# Reading a Helical Patch: Which Binder Mutations Help?

A single glutamate stands out on this face of the target: an acidic residue among leucines and an isoleucine, with two binder arginines reaching toward it. The target is prephenate dehydrogenase from Endozoicomonas, possibly one domain of it, and the partner is a designed 94-residue minibinder.

Everything here is computed, not measured: each verdict comes from a structure prediction model's interface score, with no binding experiment behind it.

Target sequence: MTTKTKAQALQEKLNESLKEIYTLALRADEQIEQYKNDDQGKFSAIFQKDSGFNVHADHFLPYLIEVSEDVQALDDVNEDELTAKLQPILNKIQLMSQVLQQFHAIA

Starting binder: PELTLDMAVRDIESASPRFNDDGTIELTVRLTEEGRRNPQFTVRDEDGREVVGVRIVLDDDGTLRLTAPMSDDELFIALVGLALALRAALRRRR

Structure prediction before any mutation:
């Protein structure tokens, strides 16, 4: 009997999305490092502080780590709090997906 | 529990999950102009059958809404998974 909790089943689907986003984020961060090596300007955070992210970074990977930690924390969330914790995760994944799509479309 | 939306990716503009106060999960799929002109879709389970327990409504404004009770763990997980799968397909469209 392979019995997964609701949280574990959701984590599997969320982690599948994060794996795809991770590949895009690595490529984008490599490009950002190249831009920094040719630096003639300012580098600012990828997302504004009102985006829902707690991290403030000029690379994508720290944001992905935050989302991954949020997904892992679902193990500790009771049923009544699950949707409240899940909604920000889904929002963060979508925000990252949108910005990474735009980043790679310019390149 | 896996669901699929049998609809061309070019007909989909966005997919947005919501957790409603009435205890339902609602997946809102907005259609493109082309999708609204001739909407053709089927929602199927992993056996290829039409799904039971999901309310499916196509609004006049070109919004397809899929709703299920969050108390049904299998449908809840399936609709979250469908939202993620549709968003992934939209990501890969380019």
């Amino acid at each position: 009997m392979t019995t997964k909790t609701k949280a574990q089943a959701l984590q599997e689907k969320l982690n599948e999305s994060l794996k795809e986003i991770y590949t895009l984020a690595l490529r984008a961060d490599e490009q950002i490092e190249q831009y920094k090596n040719d630096d003639q300007g300012k580098f600012s955070a990828i997302f504004q502080k009102d985006s829902g992210f707690n991290v403030h970074a000029d690379h994508f990977l720290p944001y992905l780590i935050e989302v991954s930690e949020d997904v892992q924390a679902l193990d500790d969330v009771n049923e009544d709090e699950l949707t409240a914790k899940l909604q920000p995760i889904l929002n963060k994944i979508q925000l990252m997906s949108q910005v990474l799509q735009q980043f790679h479309a310019i390149a | 529990p896996e669901l699929t939306l049998d609809m061309a990716v070019r007909d989909i503009e966005s997919a947005s999950p919501r957790f409603n106060d009435d205890g339902t999960i609602e997946l809102t799929v907005r259609l493109t102009e082309e999708g609204r002109r001739n909407p053709q879709f089927t929602v199927r389970d992993e056996d290829g059958r039409e799904v039971v327990g999901v309310r499916i409504v196509l609004d006049d404004d070109g919004t397809l809404r899929l709703t299920a009770p969050m108390s049904d763990d299998e449908l809840f997980i399936a609709l979250v998974g469908l939202a993620l799968a549709l968003r992934a397909a939209l990501r890969r469209r380019r």

The glutamate is the target's E20, which pairs with the binder's R91 and R92. Elsewhere, binder F19 sits against the target's T83, L86, Q87 and L90, while F76, I77, V80 and L84, on one binder helix, meet its K6, L10 and neighbors. Binder D73 pairs with K6. This starting design is the first incumbent, and each mutant is compared with the incumbent of its moment.

## P to V at position 1

Binder P1, in a loop, only grazes the target's K13. What happens if it becomes valine?

The mutant shows a predicted loss, and the incumbent stays. V1 has no lasting contact with the target. Since P1 offers so little to begin with, the contacts don't really explain the drop.

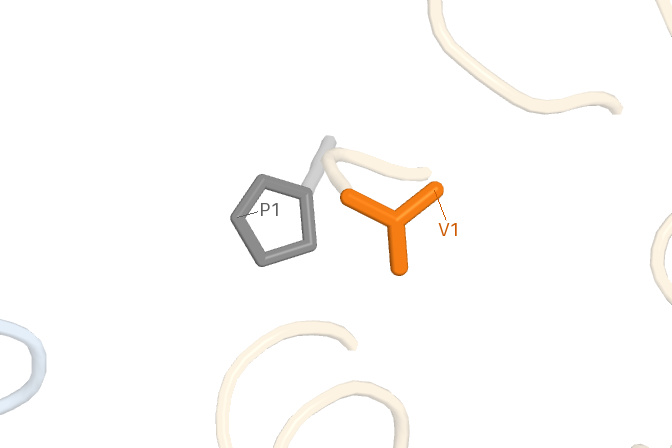
Close-up of P1V, with the old side chain in gray and the new one in orange; target residues would be blue, but none is close enough to be drawn. These views use one predicted model apiece and draw its polar contacts as dashes; only those that persist from model to model count as bonds in the text.

## E to D at position 2, with F to Y at position 19

Binder E2 grazes K13 from a loop. F19, on a strand, packs against the target's T83, L86, Q87 and L90. How does the pair of mutations fare?

It scores far below the incumbent, which is kept. D2 still grazes K13, but Y19 loses its contact with the target's L90. Tyrosine's polar hydroxyl may suit this mostly greasy pocket poorly, though the two mutations are not tested apart.

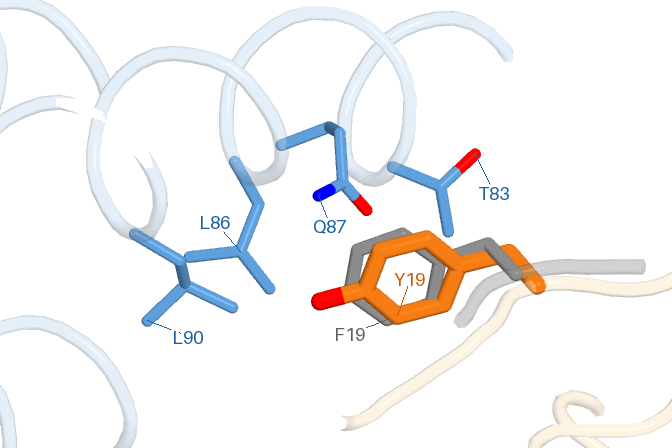
Close-up of F19Y with the target's T83, L86, Q87 and L90.

## I to Q at position 77

I77 lies on the binder's helix, against the target's K6, A9, L10 and K13. Can glutamine, similar in reach but polar, take over?

The predicted loss is large, so the incumbent remains. Q77 keeps only A9, and a new contact between binder P17 and the target's L90 does not make up for the rest. A likely reason is that a polar amide gains little beside A9 and L10.

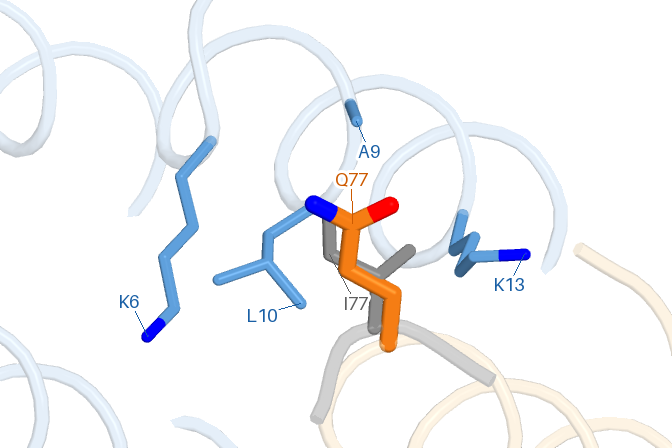
Close-up of I77Q with the target's K6, A9, L10 and K13.

## P to S at position 1, with L to F at position 84

P1 grazes K13, and L84, on the helix, packs against the target's K13, L14 and L90. Is there room for a bulkier ring at 84 while serine sits at 1?

This mutant falls far below the incumbent, which stands. The model offers no placement trustworthy enough to read contacts from. Phenylalanine may be too large for leucine's space, but the serine could also contribute.

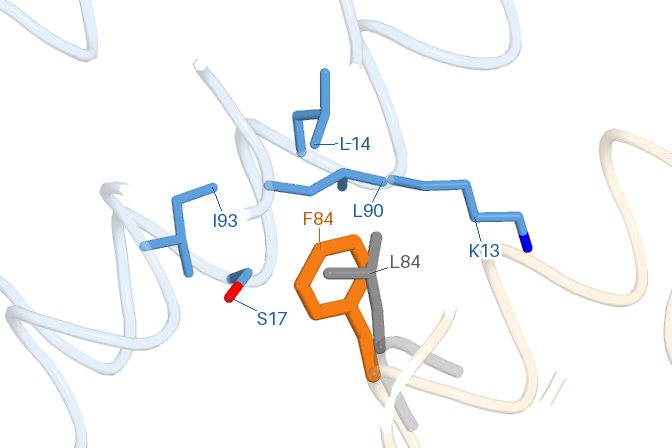
Close-up of L84F with the target's K13, L14, S17, L90 and I93.

## F to M at position 19, with D to L at position 73

F19 fills the pocket formed by T83, L86, Q87 and L90. D73, on the helix, forms a salt bridge with the target's K6 but also lies near the like-charged E79. Do two uncharged, flexible side chains serve as well?

A large predicted loss follows, and the incumbent holds. Again there is no reliable pose to compare. Leucine cannot pair with K6's charge, which may matter, but the methionine changes at the same time.

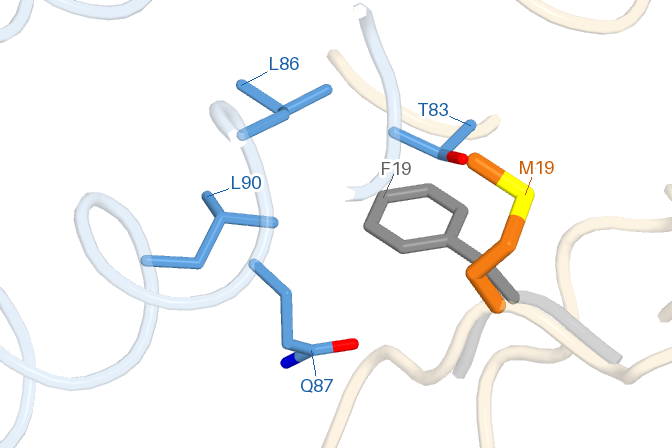
Close-up of F19M, laid onto the earlier design's pose, with the target's T83, L86, Q87 and L90.

## R to K at position 91

R91, on the helix, forms a salt bridge with E20, hydrogen-bonds to S97 and packs against I21 and S97. Is lysine's positive charge enough?

The mutant scores below the incumbent, so arginine stays. K91 keeps the salt bridge and touches L24, but its contacts with I21 and S97 disappear. Lysine has fewer hydrogen-bonding groups than arginine, which plausibly accounts for the missing S97 bond.

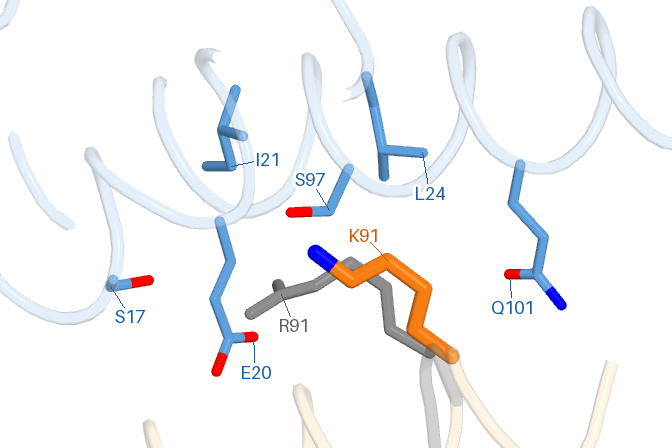
Close-up of R91K with the target's S17, E20, I21, L24, S97 and Q101.

## A to V at position 88, with L to M at position 90

Both residues are on the helix and at the edge of the interface: A88 grazes E20, and binder L90 grazes Q101. Does reshaping them help?

There is a predicted loss, and the incumbent is unchanged. V88 still grazes E20, M90 no longer holds any steady contact, and L84 gains I93. R91, itself unaltered, loses its hydrogen bond to S97. That may explain the result, but which mutation is responsible remains open.

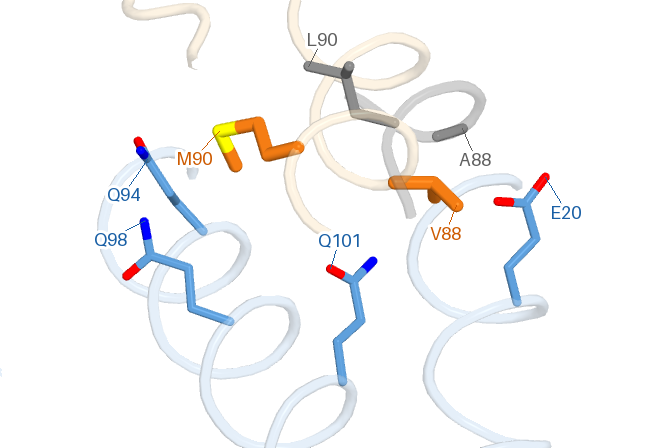
Close-up of A88V and L90M with the target's E20, Q94, Q98 and Q101.

## F to A at position 19

Here F19 changes alone, giving up its contacts with T83, L86, Q87 and L90 for a single methyl group. How much does the ring matter?

The mutant lands far below the incumbent, which is retained. No dependable pose emerges. With no second mutation to share the blame, the loss belongs to position 19, probably because alanine is too small to fill the space.

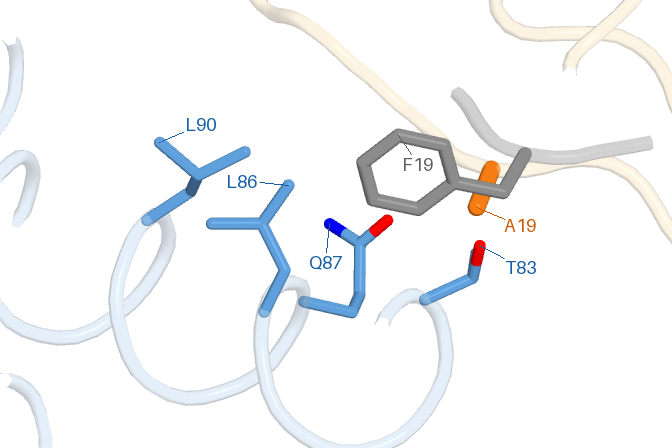
Close-up of F19A with the target's T83, L86, Q87 and L90.

## R to E at position 18, with V to P at position 51

Neither R18, on a strand, nor V51, in a loop, has a steady contact with the target. Can mutations there matter?

This time there is a predicted gain, and the mutant becomes the incumbent, carrying E18 and P51. E18 now grazes Q87, while P51 touches nothing. Such slim contacts do not explain the gain, and the two mutations cannot be separated here.

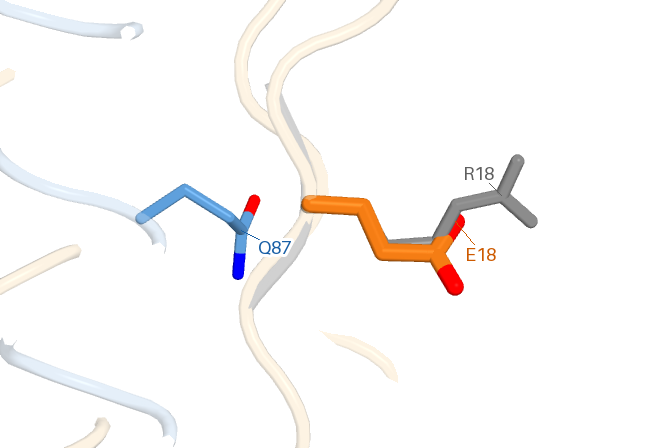
Close-up of R18E with the target's Q87.

## E to V at position 18

E18 grazes Q87 in the new incumbent. Does its negative charge matter?

The score is essentially level, so the incumbent keeps E18. V18 has no steady contact with the target. It seems that neither the charge nor the faint touch on Q87 counts for much.

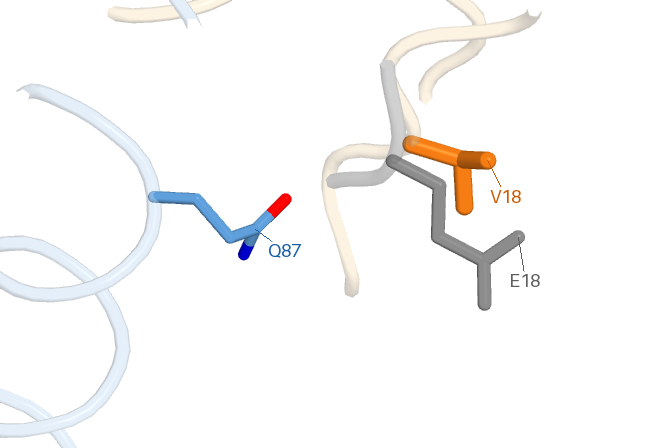
Close-up of E18V with the target's Q87.

## D to T at position 73, with A to V at position 88

D73 pairs with K6 and sits close to E79; A88 grazes E20. What if threonine replaces the acid while valine enters at 88?

The mutant scores far below the incumbent, which survives. The pose is too uncertain to yield contacts. Threonine has no charge to offer K6, a possible cause, though valine at 88 also featured in an earlier losing pair.

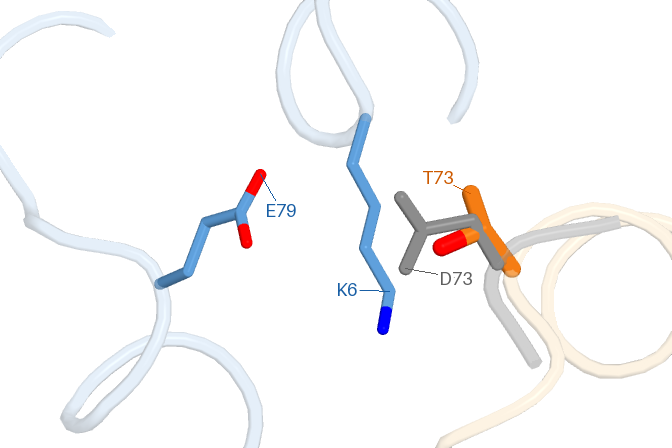
Close-up of D73T with the target's K6 and E79.

## V to I at position 80

V80, on the helix, packs against the target's L10. Does one more carbon make a difference?

It brings a predicted gain, and I80 joins the incumbent. The listed contact is still L10, so the contacts say little. Isoleucine's larger greasy surface is a reasonable explanation.

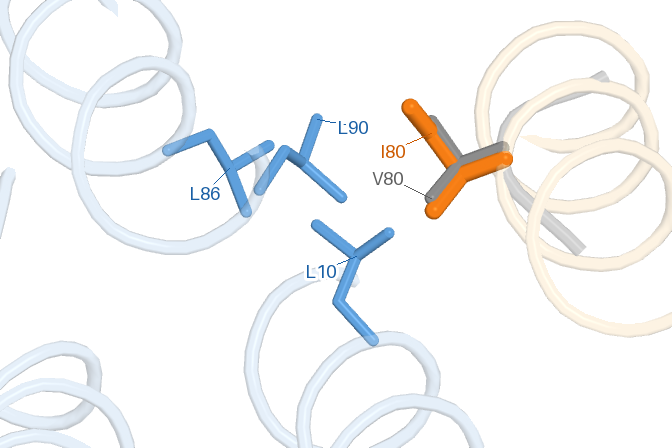
Close-up of V80I with the target's L10, L86 and L90.

## R to M at position 87

R87, on the helix, hydrogen-bonds to Q94 and packs against it. Should a charged residue give way to a greasy one here?

The prediction favors the swap: the mutant scores above the incumbent and replaces it. M87 packs against I93 as well as Q94. On the nearby strand, the backbones of A15 and P17 now hydrogen-bond to Q94 and Q87, and S16 hydrogen-bonds to Q94. Methionine's hydrophobic side chain probably suits I93 better.

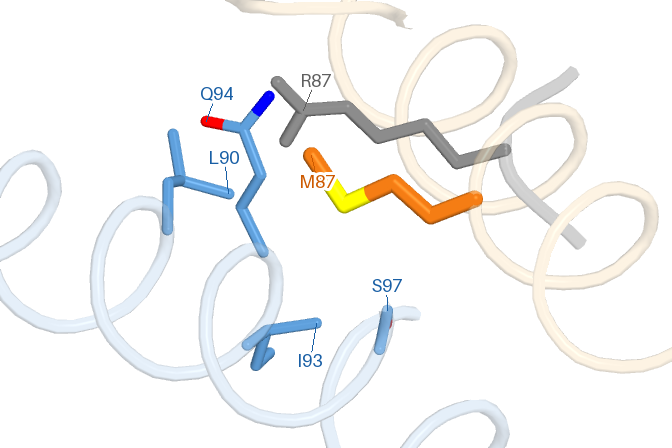
Close-up of R87M with the target's L90, I93, Q94 and S97.

## F to Y at position 19, with R to K at position 93

F19 still packs against T83, L86, Q87 and L90, and R93, in the tail loop, hydrogen-bonds to Q101 through its backbone. Does tyrosine fare differently in this updated design?

It gives a predicted loss, and the incumbent stays. Y19 keeps T83 and Q87 but not L86 or L90. K93 preserves its backbone bond and I80 gains L86, yet R92's backbone bond to H104 and R94's packing on A105 vanish. The added hydroxyl again looks ill-suited to the leucines, though R93K may play a part.

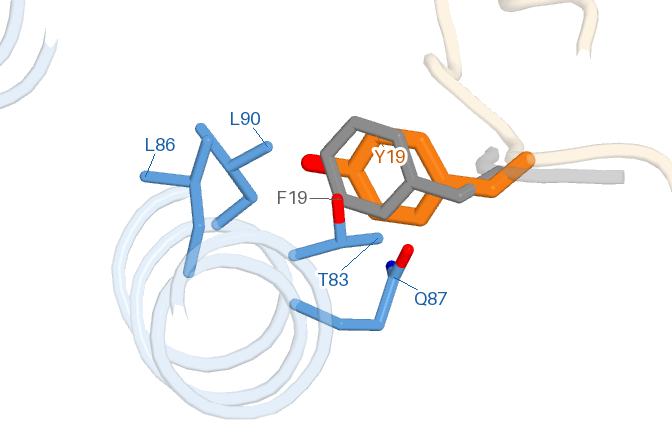
Close-up of F19Y with the target's T83, L86, Q87 and L90.

## R to Y at position 91

R91 now packs against I21, L24 and S97, besides its salt bridge to E20 and hydrogen bond to S97. Can an aromatic ring replace it?

The mutant scores below the incumbent, and R91 remains. Y91 packs on E20, I21, L24 and S97 and hydrogen-bonds to E20, but the tail contacts of R92, R93 and R94 with H104, Q101 and A105 are lost. Tyrosine lacks the positive charge to form a salt bridge with E20, a likely weakness.

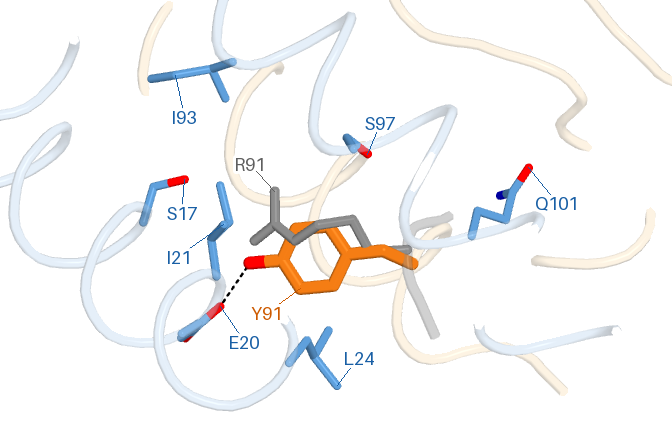
Close-up of R91Y with the target's S17, E20, I21, L24, I93, S97 and Q101.

## F to L at position 19, with D to Y at position 73

F19 holds its four-residue pocket, and D73 its salt bridge with K6 near E79. Can leucine and tyrosine take their places?

A predicted loss results, leaving the incumbent in place. L19 misses the target's L90, though its backbone hydrogen-bonds to Q87. Y73 packs on K6 and hydrogen-bonds to its backbone, while M70 loses its bond to K6 and F76 its contacts with L10 and T83. Leucine's smaller, non-aromatic side chain may fill the pocket less well, but the effects are not separated.

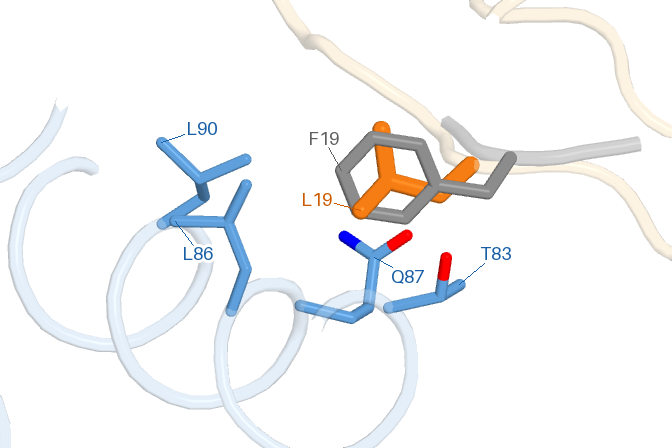
Close-up of F19L with the target's T83, L86, Q87 and L90.

## The overall best

The best design is the surviving incumbent, which carries R18E, V51P, V80I and R87M and shows a large predicted gain over the start.

Final binder: PELTLDMAVRDIESASPEFNDDGTIELTVRLTEEGRRNPQFTVRDEDGREPVGVRIVLDDDGTLRLTAPMSDDELFIALIGLALALMAALRRRR

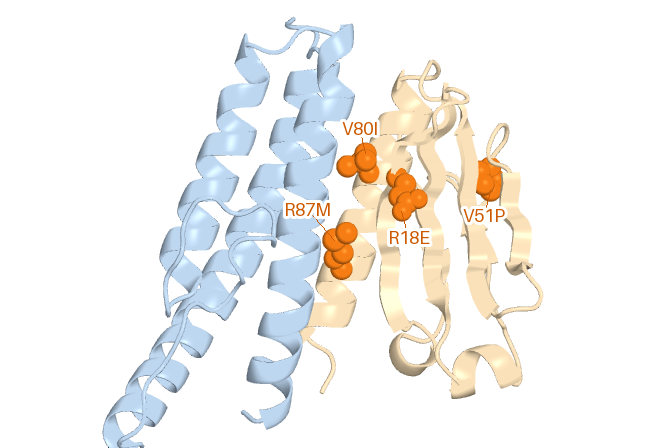
The whole final complex, with the target in pale blue, the binder in pale orange and the side chains that differ from the start as orange spheres.

## What this target wants from a binder

The predictions favor a large, purely hydrophobic ring at binder position 19, facing the target's T83, L86, Q87 and L90. Alanine alone fails badly there; tyrosine, methionine and leucine also lose, though only alongside other mutations.

Along the helix, they favor greasy side chains: isoleucine at 77 and 80, and methionine at 87 beside I93 and Q94. Glutamine at 77 is one to avoid. Leucine at 84 looks worth keeping, but its only replacement came with a second mutation.

Position 91 favors arginine, which combines charge for E20 with a hydrogen bond to S97; neither lysine nor tyrosine matches it. An acid at 73 suits K6, and every replacement loses, but always in company, so that lesson stays tentative. At 18, glutamate and valine score alike, leaving the choice open.